The target is a bacterial integron gene cassette protein.

Target sequence: MTTDPHIHVEQKVLEAGAAMRGVITSMLGRAVDAPSVVTTGCGIEVPYAMTSTRPESVTCLPCRQHAHREYLRFADQVERLSQNPVMPIDGDAVSKIRDLAKRFS

Starting nanobody, numbered sequentially along the chain: QVKLQESGGGLVQPGESLTLSCAVSVRVSSMNLLGWYRQAPGKQREMVASILRDGSTFYLDSVKGRFTVSRDNTKNTVKLQMNSLKPEDTAIYYCNAFKKSWYSEDRYWGQGTQVTVSS

All structures and binding outcomes here are computed, and none has been tested experimentally.

## Design 1

Q: Would you expect L52->Y/D106->N to loosen the starting binder's hold on the target?

A: Yes, it is predicted to loosen greatly. In CDR2, L52 rests against target P47, while D106 in CDR3 only grazes target R54. The variant has no reliable placement. Tyrosine may be too bulky at 52, but neither change is tested alone. The starting binder remains the current lead.

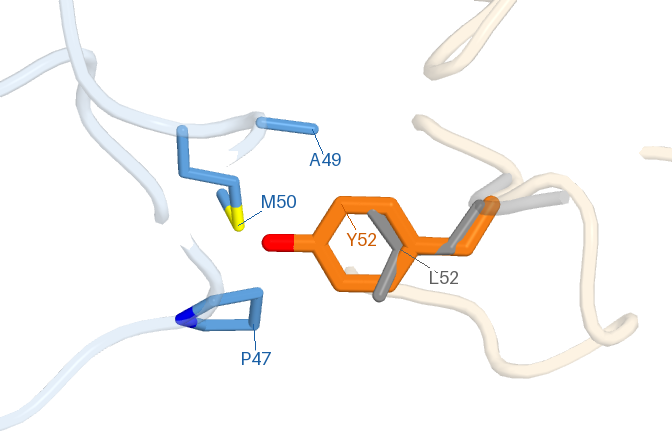
L52->Y overlaid on the earlier pose near target P47, A49 and M50, with the old side chain gray, the new one orange and target residues blue. Here and below, any dashes link polar atoms that lie close in one sampled model; only those that persist from model to model count as bonds in the text.

## Design 2

Q: Claim: S56->T/F98->R/Y103->A/R107->H binds better than the current lead. Agree or disagree?

A: Agree, it is predicted to bind better. In CDR3, R98 trades phenylalanine's packing on target A49 for hydrogen bonds to the target backbone at A49 and T51, and also touches I7. A103 gives up tyrosine's bonds to target T25 and V32 but stays against R21. H107 keeps the bond to target S57 and meets R54, while CDR2 position 56 makes no lasting contact. Binder W102 exchanges packing on target P35 and Y48 for packing on I24 and a backbone bond to Y48. All four changes carry forward, sharing the credit.

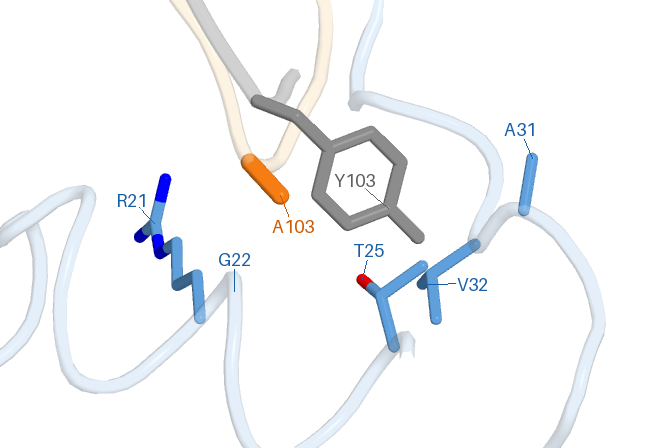
Y103->A beside target R21, T25 and V32.

## Design 3

Q: So if I introduce Y59->H/R98->H/A103->G/E105->K, does binding go down?

A: Yes, predicted binding drops sharply. E105 in CDR3 hydrogen-bonds to target S52, T53 and R54, and lysine plausibly breaks this network while bringing positive charge near that arginine. The binder's R98 backbone bonds and A103 packing are also at stake, whereas Y59 in CDR2 only brushes target P5. No dependable complex emerges to separate these effects.

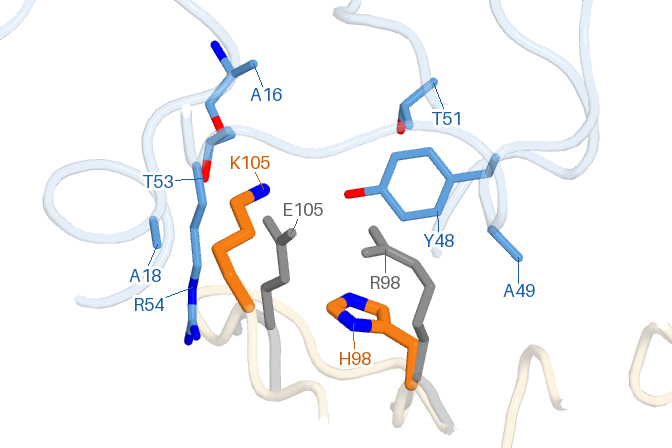
E105->K and R98->H overlaid on the earlier pose near target A49, T51, T53 and R54.

## Design 4

Q: What's the effect of Y59->D/R98->M on binding?

A: Positive, as modelled. Methionine at 98 lies against target A49, giving up arginine's backbone bonds and its contact with I7. Position 59 still just brushes target P5. A few other contacts disappear, so the contacts do not explain the gain. This becomes the current lead.

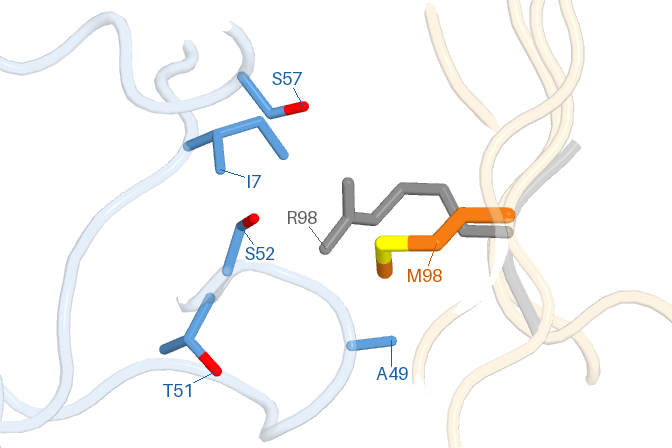
R98->M near target I7, A49 and T51.

## Design 5

Q: What happens to binding in the N32->G/K100->T/S101->G/D106->N variant?

A: It likely falls a long way, and the model finds no convincing placement. In CDR3, K100 leans on target Y48 and the S101 backbone bonds to it. Threonine has less reach, and glycine may make the loop too flexible. N32 in CDR1 and D106 are only marginal contacts.

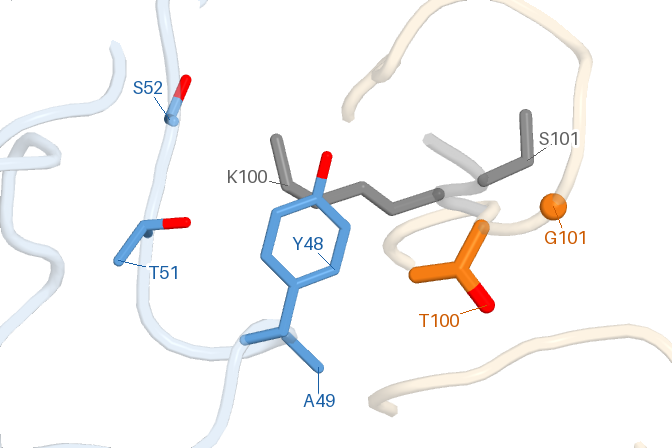
K100->T and S101->G overlaid on the earlier pose near target Y48 and A49.

## Design 6

Q: Might F58->M/K100->N/D106->G/H107->Y be expected to bind more poorly?

A: Yes, much poorer binding is expected. F58 in CDR2 covers target P5 and M50, nonpolar partners suited to an aromatic ring. Replacing it while disturbing the K100 and H107 contacts with target Y48 and R54 may remove too much support. The variant's position on the target is unresolved.

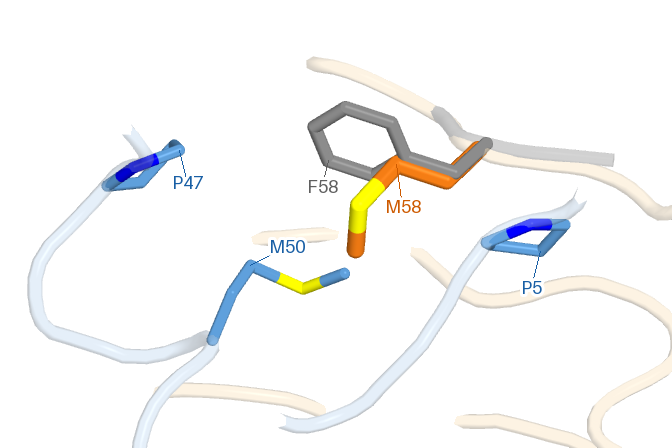
F58->M overlaid on the earlier pose near target P5, P47 and M50.

## Design 7

Q: Would you expect K100->R/S101->N/E105->F to loosen the hold?

A: Yes, drastically, according to the prediction, which yields no trustworthy pose. Phenylalanine cannot make glutamate's side-chain hydrogen bonds to target S52 and T53. That is a plausible cause, though both changes beside target Y48 could contribute.

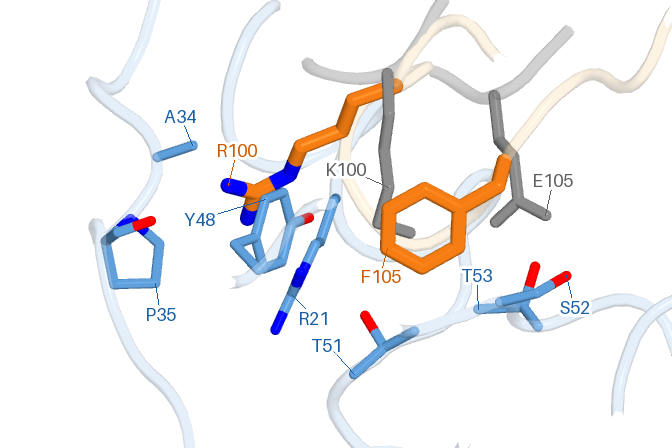
E105->F and K100->R overlaid on the earlier pose near target Y48, S52 and T53.

## Design 8

Q: Claim: T56->S/D59->Y/M98->R/A103->L improves on the current lead. Agree or disagree?

A: Disagree; it is predicted to bind far worse. R98 regains its bonds to target A49 and T51, and positions 56 and 59 remain peripheral. L103 still meets target R21, but neighboring binder W102 loses both backbone bonds and its contact with target I24. Branched leucine may unsettle the loop, although the starting tyrosine shows that a large residue can fit here.

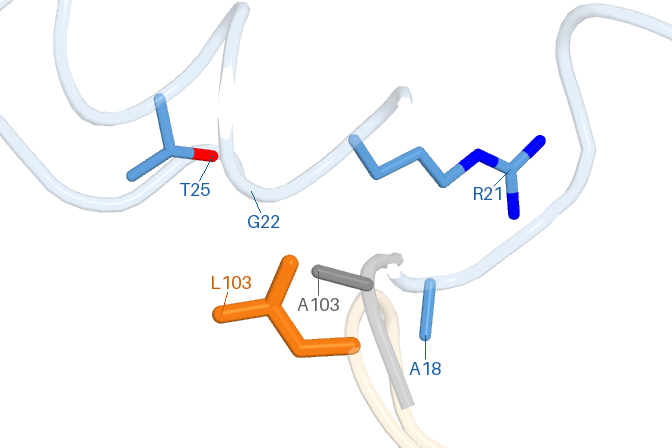
A103->L beside target A18, R21 and T25.

## Design 9

Q: So if I introduce M31->F/N32->D/M98->R, does binding go down?

A: No, predicted binding goes up. R98 again bonds to the target backbone at A49 and T51, while the two CDR1 positions make little or no contact. In the framework, Y37 now meets target E56 and bonds to S57, and Q44 reaches target R103. Binder L33 and M47 lose some packing. The value of arginine at 98 seems to depend on the changes around it. This becomes the current lead.

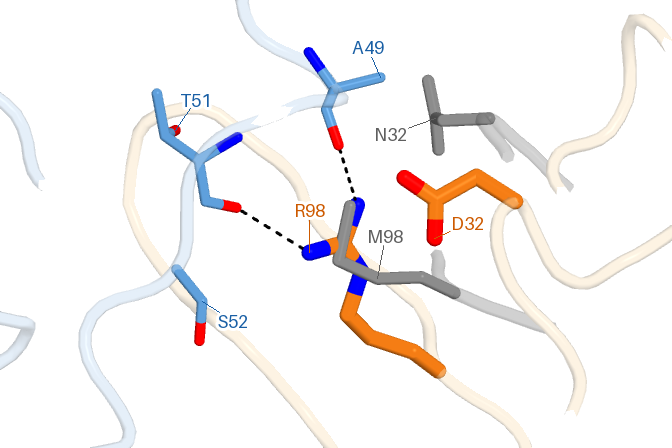
M98->R and N32->D near target A49, T51 and S52.

## Design 10

Q: What's the effect of D32->L/F58->T/K100->Q/D106->K?

A: Negative, and strongly so in the prediction. The binder adopts a different pose. L32 lands on target D33, A34 and Y48, and Q100 leaves Y48 to bond with target T25 and V32. T58 touches target P47, whereas phenylalanine covers P5, H6, I7 and M50. K106 has no stable partner. The new contacts apparently cannot repay those lost.

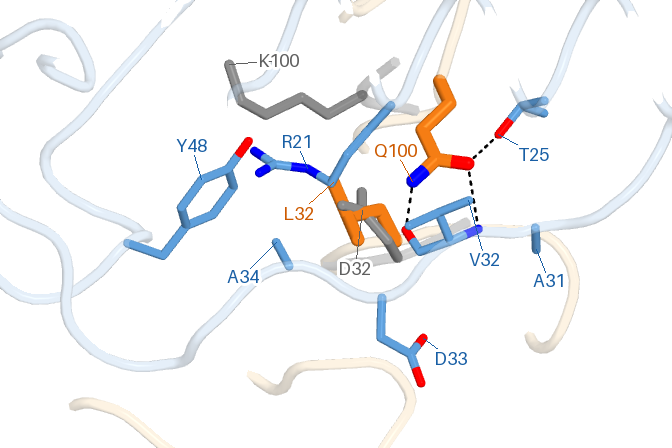
K100->Q and D32->L near target T25, V32 and Y48, with the old binder overlaid on the new pose.

## Design 11

Q: What happens to binding with L33->F/T56->H/W102->Y?

A: It likely goes down. Tyrosine keeps most of tryptophan's CDR3 contacts but misses target I24, perhaps because its ring is smaller. H56 loses threonine's contact with target P5, while F33 in CDR1 gains packing on target I7 and M50. Binder Y37 rearranges its contacts, and Q44 leaves target R103.

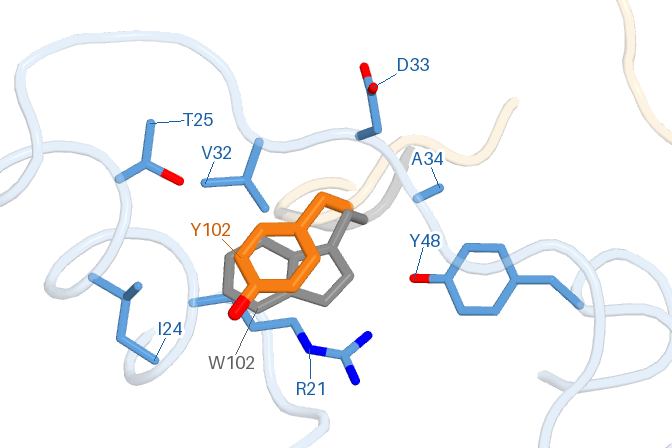
W102->Y among target R21, I24, V32 and A34.

## Design 12

Q: Might T56->I/R98->Y be expected to bind more poorly?

A: Yes, far more poorly. Y98 rests on target A49 but keeps only the backbone bond to T51, and I56 loses target P5. The pose shifts and the framework contacts of Y37 and Q44 vanish, which may matter more than the single lost bond.

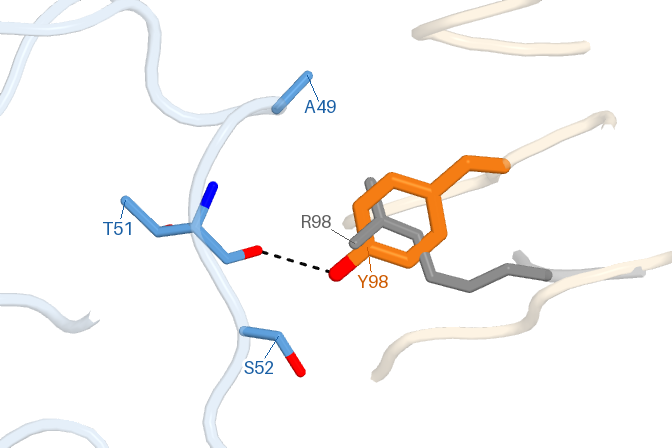
R98->Y near target A49, T51 and S52.

## Design 13

Q: Would you expect R98->L/W102->Y/E105->A to loosen the hold?

A: Yes, severely, in the model, which cannot place this binder with confidence. Leucine and alanine lack the side-chain groups that bond to the target's A49 to T53 stretch. Tyrosine at 102 still docks in design 11, so suspicion falls on those polar losses or on the combination.

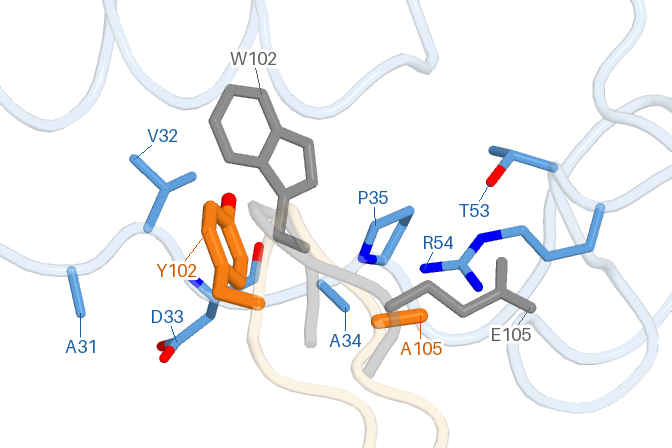
W102->Y and E105->A overlaid on the earlier pose near target V32, A34, T53 and R54.

## Design 14

Q: Claim: R98->G/H107->D binds better. Agree or disagree?

A: Disagree; predicted binding is much worse. D107 stays against target R54 and adds a bond to S57, but glycine leaves position 98 without a lasting contact. The pose slides, and binder Y37 and Q44 lose their partners. Position 98 may need a substantial side chain to seat the loop.

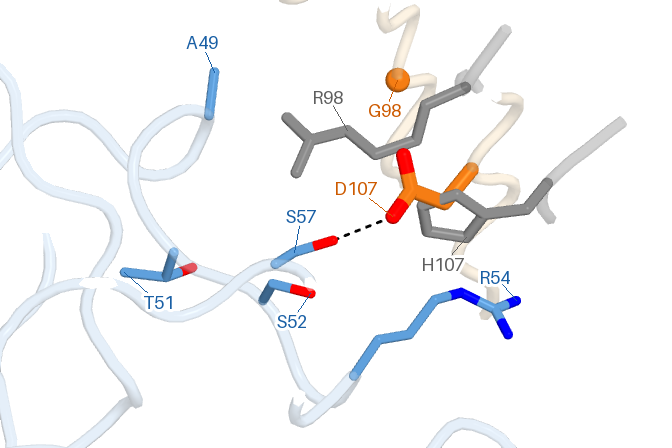
H107->D and R98->G near target A49, T51, R54 and S57.

## Design 15

Q: So if I introduce F58->W/W102->D, does binding go down?

A: Yes, it is predicted to drop steeply. Aspartate at 102 abandons packing on target R21, I24 and V32 and sits near target D33, where like charges probably repel. W58 keeps target P5 and H6 and reaches T59, but loses I7 and M50. Binder M47 also loses its backbone bond to target E56.

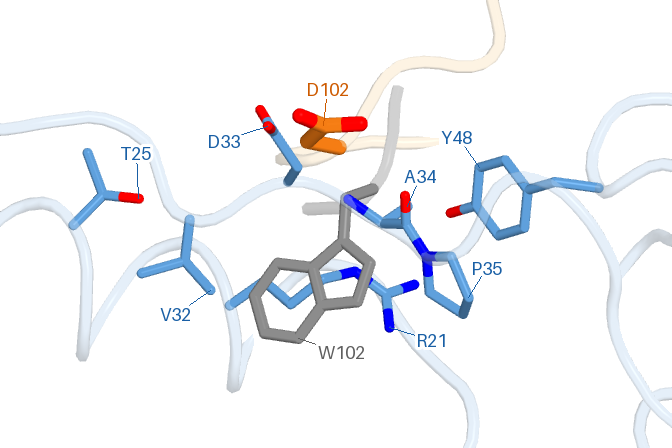
W102->D among target R21, V32, D33 and A34.

## Design 16

Q: What's the effect of T57->V/W102->L/H107->N?

A: Negative, by prediction. Leucine preserves much of the packing at 102 but loses target I24 and both backbone bonds, so hydrophobicity alone seems insufficient. N107 swaps target R54 for a bond to S57, and V57 in CDR2 loses a faint contact with target P5. The binder shifts, giving up its Y37 and Q44 contacts.

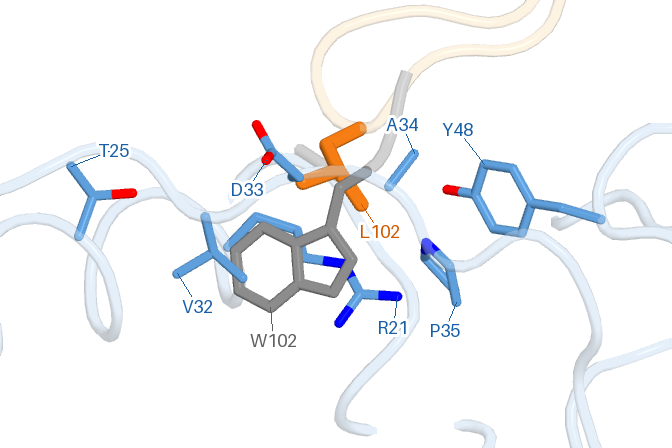
W102->L among target R21, V32, D33 and A34.

## What the predictions favor

Design 9 is the best overall, with a confidently modelled interface and far better predicted binding than the start. It carries M31->F/N32->D/S56->T/Y59->D/F98->R/Y103->A/R107->H.

Final sequence: QVKLQESGGGLVQPGESLTLSCAVSVRVSSFDLLGWYRQAPGKQREMVASILRDGTTFDLDSVKGRFTVSRDNTKNTVKLQMNSLKPEDTAIYYCNARKKSWASEDHYWGQGTQVTVSS

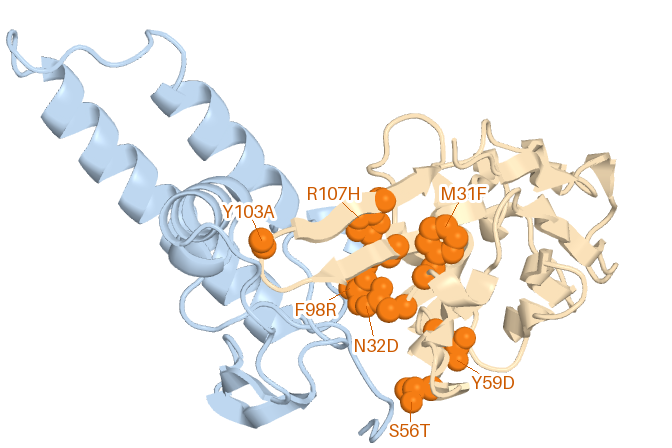
The final complex, with the target pale blue, the binder pale orange and side chains that differ from the start as orange spheres.

The predictions favor three main anchors: tryptophan at 102 against target R21, I24, V32 and A34, glutamate at 105 bonding to target S52 through R54, and phenylalanine at 58 over target P5, H6, I7 and M50. K100 and S101 hold target Y48, and alanine suffices at 103. Position 98 accommodates arginine for backbone bonding or methionine for packing, depending on context.

The framework contributes too. Y37, R45, M47 and W109 gather around target E56, with R45 forming a salt bridge, and K64 pairs with target D4.

The models argue against negative charge at 102, replacing the anchors or K100, and glycine at 98. Because every design combines changes, these preferences are inferences about individual positions.